The target is a bacterial Xaa-Pro dipeptidase.

Target sequence: MSTSLPQEFSQLEHLVDEWAIEDGHERYVKRVNSSMEEIQSFYDQVFPYAEEAVAYVDKFDYSEPLPDDVANLRNLLYSLITVSLAVELWNQPRVKHSANTILTRVS

Starting binder sequence: SDREKALEILKKLLENYKKNGGKISKKKVKEVEKELKKLPVYEEYKEQIETIVEHWLKGPSSKRAALYLKILIMEVDADVRN

All structures here are computed, and every outcome rests on a prediction of the interface rather than a measured affinity.

## Round 1: E50Q

E50Q removes the charge from the binder's Glu50, a helix 3 residue with no steady target contact. The variant is predicted to bind about as strongly as the starting design, which remains the template. Gln50 finds no partner either, so the charge seems to matter little.

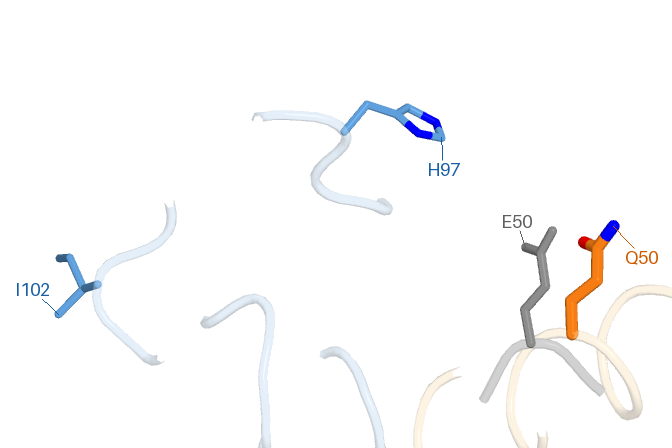
E50Q near target His97 and Ile102, with the old side chain gray, the new one orange and target residues blue. Here and below, any dashes link polar atoms that lie close in one sampled model; the text counts only contacts that most of the models share.

## Round 2: T51I

Next along the binder's helix 3, T51I replaces a threonine resting against target Leu85. The mutation is predicted to be a large improvement and enters the template. Ile51 keeps Leu85 and also reaches the target's Ile81, Glu88 and Leu89. Trading a hydroxyl for more hydrocarbon probably fills this largely greasy patch better.

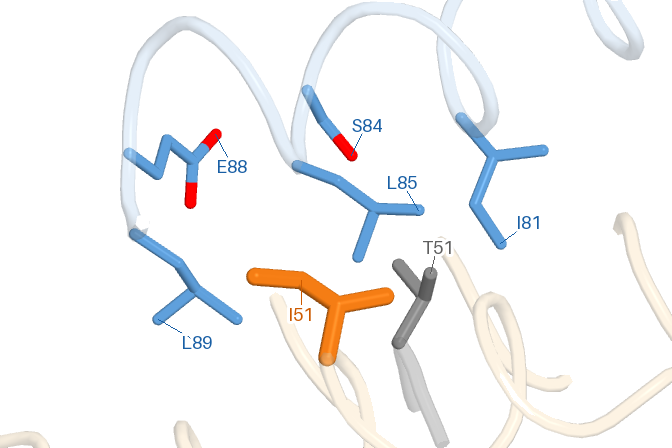
T51I with target Ile81, Ser84, Leu85, Glu88 and Leu89.

## Round 3: K58E

K58E reverses the charge of the binder's Lys58, on helix 3 and without a steady partner. The binder's modelled hold on the target is far weaker, and the template stands. Glu58 only grazes target Leu89, but the pose shifts, and binder residues 47, 48 and 51 each lose some packing. Added negative charge may suit this acidic target poorly, though the local contacts do not explain the loss.

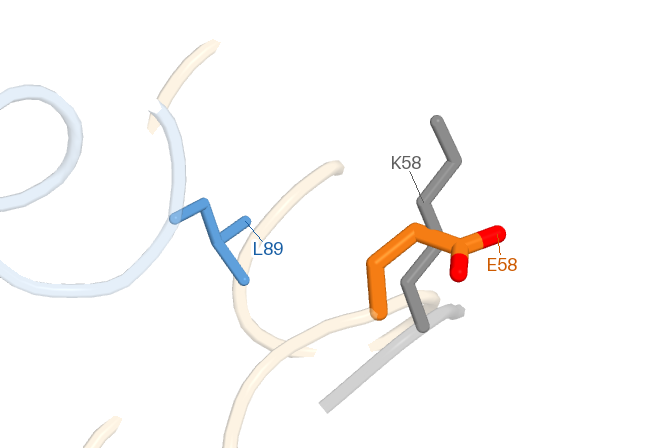
K58E near target Leu89, with the old binder laid onto the new pose.

## Round 4: M74L

On the binder's helix 4, M74L replaces a methionine lying against target Val54 and Val57. Predicted affinity is essentially unchanged, so methionine stays. Leu74 trades target Val54 for Tyr62, keeping Val57 and a backbone hydrogen bond with Tyr78. Either hydrophobic side chain apparently serves.

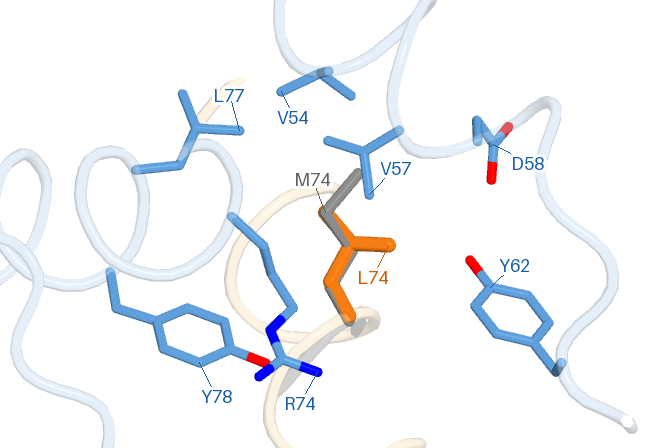
M74L among target Val54, Val57, Tyr62 and Tyr78.

## Round 5: Q48N, R64Q, Y68H

Q48N shortens the binder's helix 3 glutamine, which touches target Ile81. On helix 4, R64Q and Y68H replace residues that both lean on target Phe47 and engage Glu88, by salt bridge and hydrogen bond respectively.

Together they badly undermine the predicted interaction and are dropped. Asn48 leaves target Ile81, Gln64 keeps only Phe47, and His68 retains just Ile81 and Ser84. Losing those polar links to Glu88 is a plausible cause, but no mutation is isolated.

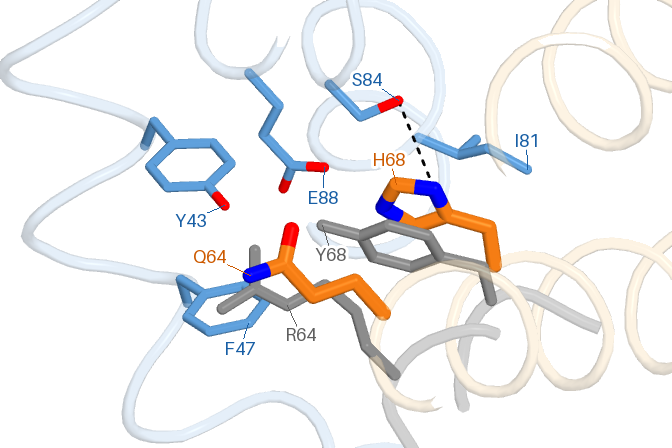
Y68H and R64Q with target Tyr43, Phe47, Ile81, Ser84 and Glu88.

## Round 6: E47M

E47M replaces the binder's helix 3 glutamate, which forms a salt bridge with target Arg31 and touches Leu85. The variant is expected to bind far less strongly than the template and is discarded. Met47 settles against target Tyr28 instead, which apparently cannot repay the lost charge pair.

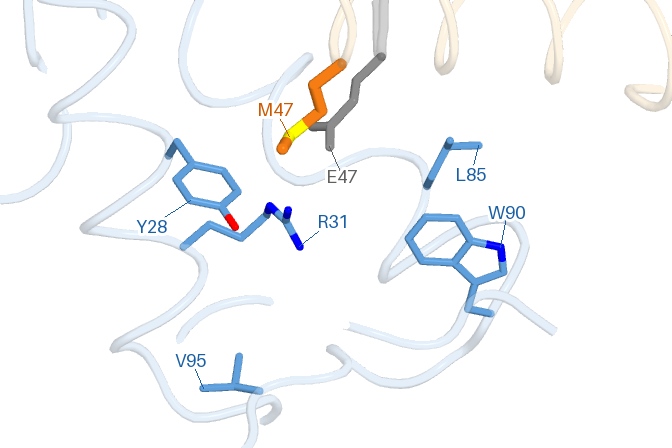
E47M with target Tyr28, Arg31 and Leu85.

## Round 7: E47F, Y68L, A78D

E47F replaces the binder's partner for target Arg31, and Y68L the tyrosine that spans target Phe47, Ile81, Ser84 and Glu88. A78D alters a helix 4 alanine that only brushes target Arg74 and Tyr78.

The set is a large predicted setback and is not kept. The pose shifts, the binder's Phe47 finds no steady contact, and Leu68 loses target Phe47 and Glu88. Asp78 gains a salt bridge with target Arg74, but the losses seem to outweigh it.

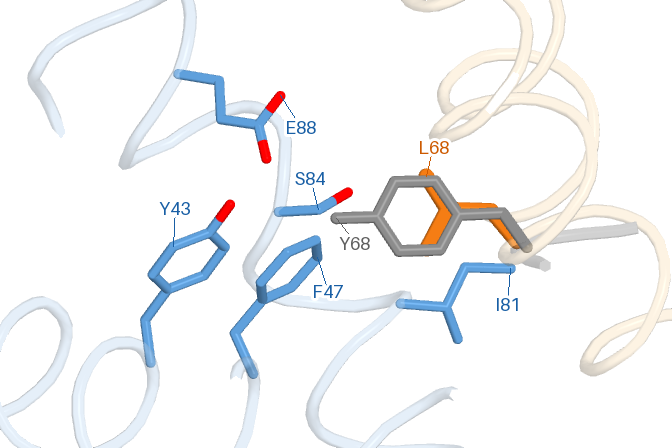
Y68L with target Phe47, Ile81, Ser84 and Glu88.

## Round 8: H55N, K58D, I71A

On the binder's helix 3, H55N replaces a histidine hydrogen-bonded to target Glu88, and K58D the unpartnered lysine. On helix 4, I71A trims an isoleucine nestled among target Val54, Leu77 and Tyr78.

The computed hold is far weaker, so the template stays. Asn55 preserves the hydrogen bond, Asp58 makes no steady contact, and Ala71 hardly reaches target Tyr78. Lost hydrophobic packing is one suspect, but an acid at 58 was already costly alone.

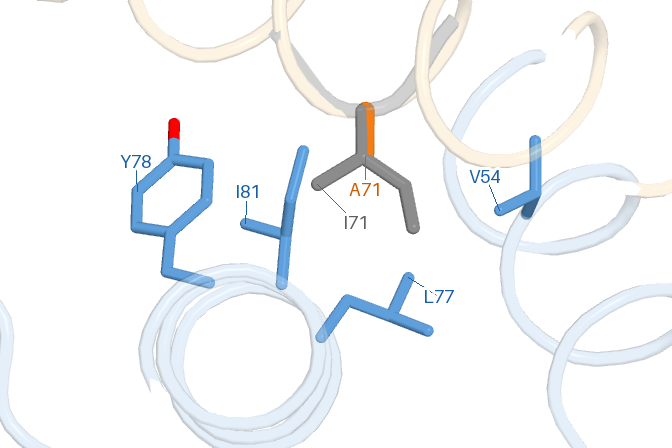
I71A among target Val54, Leu77, Tyr78 and Ile81.

## Round 9: E75Y

E75Y replaces the binder's helix 4 glutamate, which pairs with target Arg27 and lies against Tyr78. Predicted affinity falls sharply, and glutamate stays. Tyr75 contacts the target's Arg74 and Tyr78 and hydrogen-bonds to its Asn75, but the salt bridge disappears and the pose shifts. That charge pair probably helps hold the binder in register.

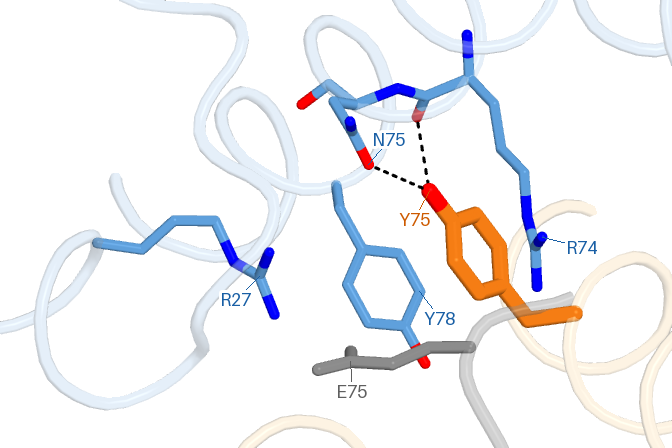
E75Y with target Arg27, Arg74, Asn75 and Tyr78.

## Round 10: E50H

E50H returns to the binder's unpartnered Glu50. The mutation reinforces the predicted interaction and joins the template. His50 lightly touches target Leu85 and Leu89. Since glutamine changed nothing, the ring probably matters more than removing the charge, although such faint contacts are a thin explanation.

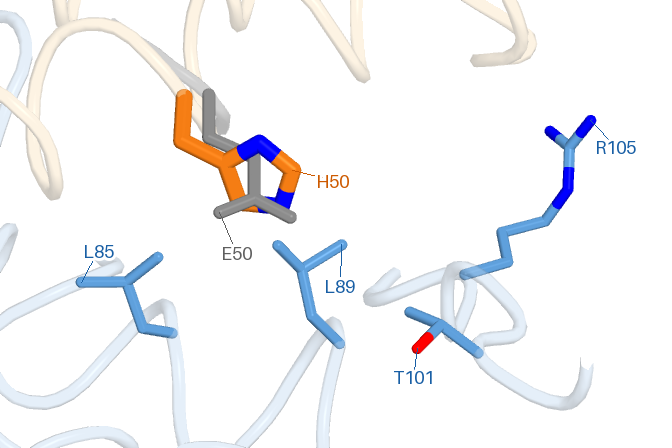
E50H near target Leu85, Leu89, Thr101 and Arg105.

## Round 11: I51V, Y68W, R81D

I51V shortens the binder's isoleucine, now against target Ser84, Leu85, Glu88 and Leu89. Y68W enlarges the tyrosine bonded to target Glu88, and R81D reverses a helix 4 arginine resting on target Tyr62.

The variant is predicted to bind less strongly than the template and is set aside. Trp68 keeps the hydrogen bond and adds target Tyr43 and Leu80. Val51, however, gives up target Ser84 and Glu88 while gaining Ile81, and Asp81 nearly leaves Tyr62. These losses may dominate, leaving tryptophan's own effect unknown.

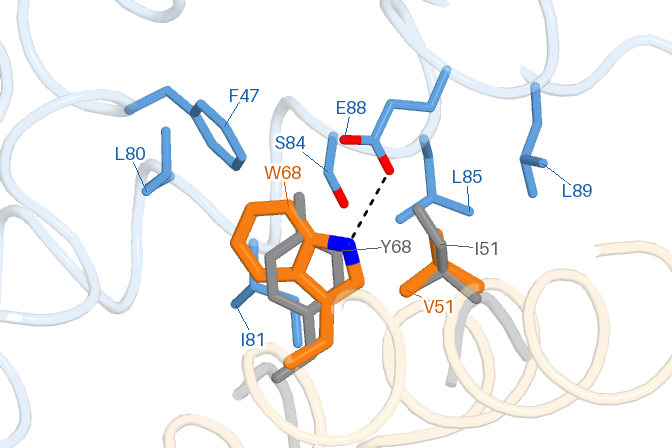
Y68W and I51V with target Phe47, Leu80, Ile81, Ser84, Leu85, Glu88 and Leu89.

## Round 12: E54D, K58R, A78L

E54D shortens a helix 3 glutamate of the binder that touches target Leu89. K58R replaces the lysine, now grazing target Leu103, and A78L the alanine near target Arg74 and Tyr78.

The combination is likely a setback and is dropped. Asp54 still meets target Leu89, while Arg58 and Leu78 make only glancing contacts. Nothing in the contacts clearly explains the decline.

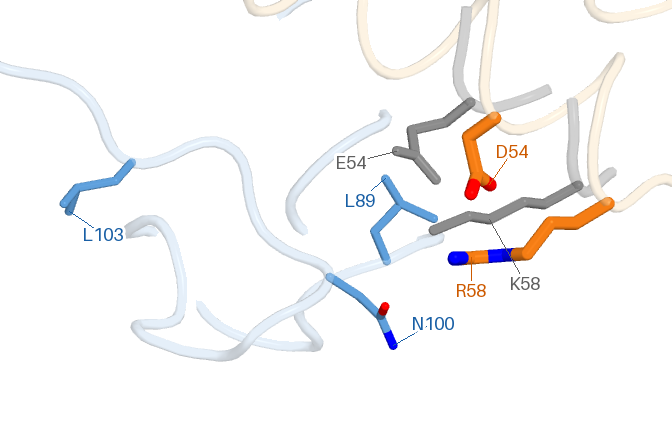
E54D and K58R near target Leu89, Asn100 and Leu103.

## Round 13: E47R, E54H, L67V

E47R reverses the binder's charge opposite target Arg31, and E54H changes the glutamate beside target Leu89. L67V shortens a helix 4 leucine lying across target Ala50, Glu51 and Val54.

The modelled hold is weaker, and the template stands. Arg47 touches target Leu85 and Trp90 but brings like charge near Arg31. His54 keeps target Leu89, and Val67 loses target Val54. The broken salt bridge and thinner packing could both contribute.

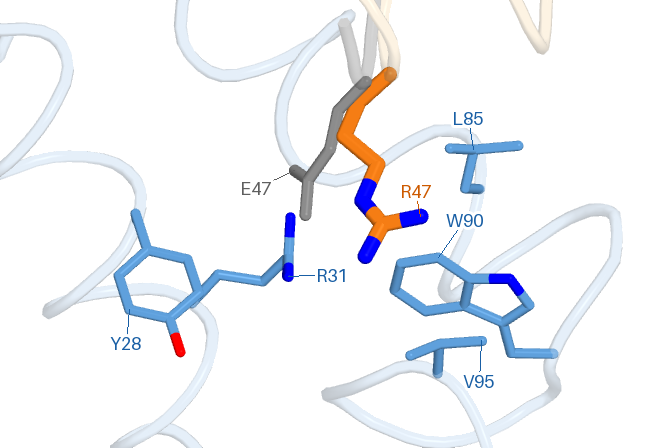
E47R with target Arg31, Leu85 and Trp90.

## Round 14: A78E

A78E puts an acid in place of the binder's Ala78, at the fringe of target Arg74 and Tyr78. Expected affinity is about the same, so alanine stays. Glu78 gains a salt bridge with target Arg74 and a hydrogen bond to Tyr78, but also approaches Glu22. Repulsion from that acid may cancel the gains.

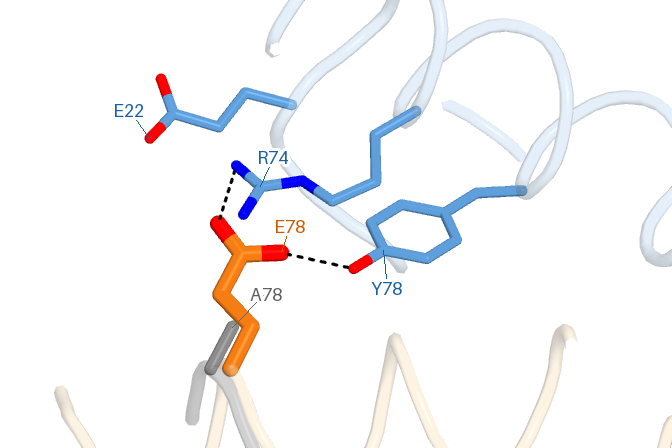
A78E with target Glu22, Arg74 and Tyr78.

## Round 15: E47W

E47W swaps the binder's salt-bridge partner for target Arg31 for a large aromatic. The predicted interaction is severely undermined, and the mutation is discarded. Trp47 spreads over target Leu85, Trp90 and Val95. As with methionine, hydrophobic contact seems a poor substitute for the charge pair.

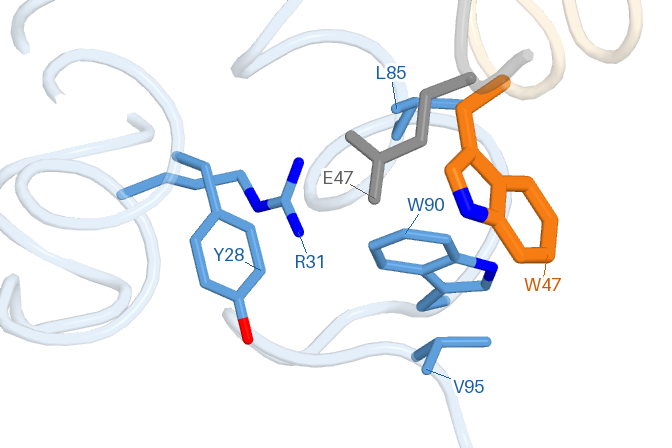
E47W with target Arg31, Leu85, Trp90 and Val95.

## Round 16: N16V, E54Y, S61G

N16V, in the binder's helix 1, and S61G, in a loop, change residues with no steady target contact. E54Y replaces the glutamate against target Leu89.

The variant is predicted to bind more strongly and becomes the template. Tyr54 stays on target Leu89, while Val16 and Gly61 remain out of contact. The binder's His50 settles onto target Leu85, and its Ile51 lets go of Leu89. An aromatic ring plausibly suits a leucine better than an acid does, but the other mutations could act through the binder's fold, so the credit cannot be assigned.

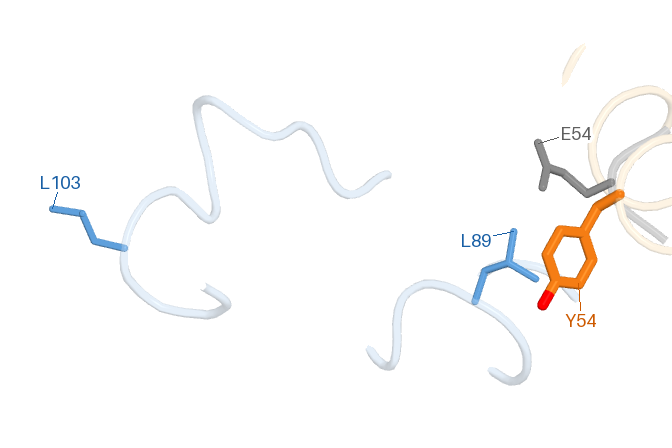
E54Y near target Leu89 and Leu103.

## Round 17: Y68E

Y68E replaces the binder's tyrosine that covers target Phe47, Ile81 and Ser84 and hydrogen-bonds to Glu88. It is a large predicted setback and is not kept. Glu68 retains only target Ile81 and sets negative charge beside Glu88. Lost ring packing and repulsion probably compound each other.

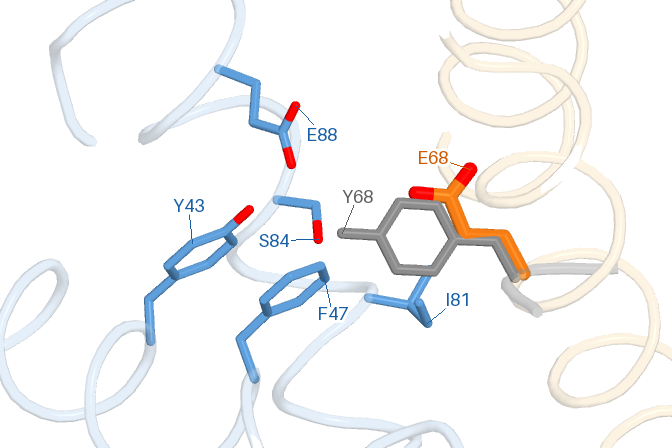
Y68E with target Phe47, Ile81, Ser84 and Glu88.

## What the target wants

The best design is the round 16 template, carrying N16V, E50H, T51I, E54Y and S61G. It has a confidently modelled interface and is predicted to bind far better than the start.

Final binder sequence: SDREKALEILKKLLEVYKKNGGKISKKKVKEVEKELKKLPVYEEYKEQIHIIVYHWLKGPGSKRAALYLKILIMEVDADVRN

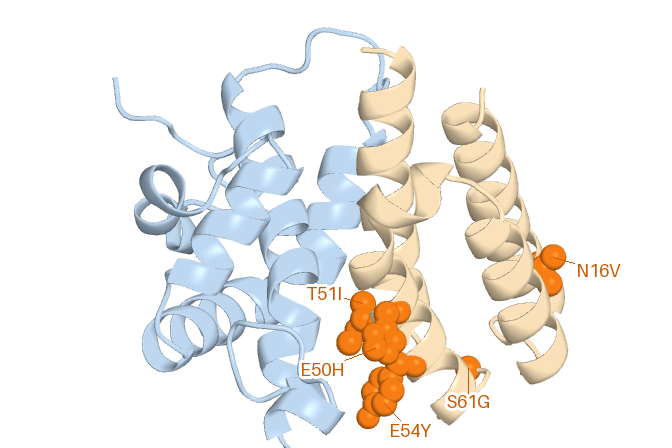
The final complex, with the target pale blue, the binder pale orange and side chains that differ from the start as orange spheres.

The predictions favor hydrophobic packing from binder helices 3 and 4, flanked by matched charges. On helix 3, they favor isoleucine at 51 over target Ile81 and Leu85, histidine at 50 and, less certainly, tyrosine at 54 against target Leu89. On helix 4, they favor Tyr68, which combines ring packing with a hydrogen bond to target Glu88. The binder's Arg64 and His55 also engage Glu88, and its Leu67 and Ile71 cover target Val54, though these were changed only in combinations. Position 74 accepts methionine or leucine.

The predictions also favor keeping the binder's Glu47 and Glu75 opposite target Arg31 and Arg27. They argue against trading those salt bridges for bulk, or placing acids at binder positions 58 and 68. An extra salt bridge from position 78, with another acid close by, brings no predicted gain.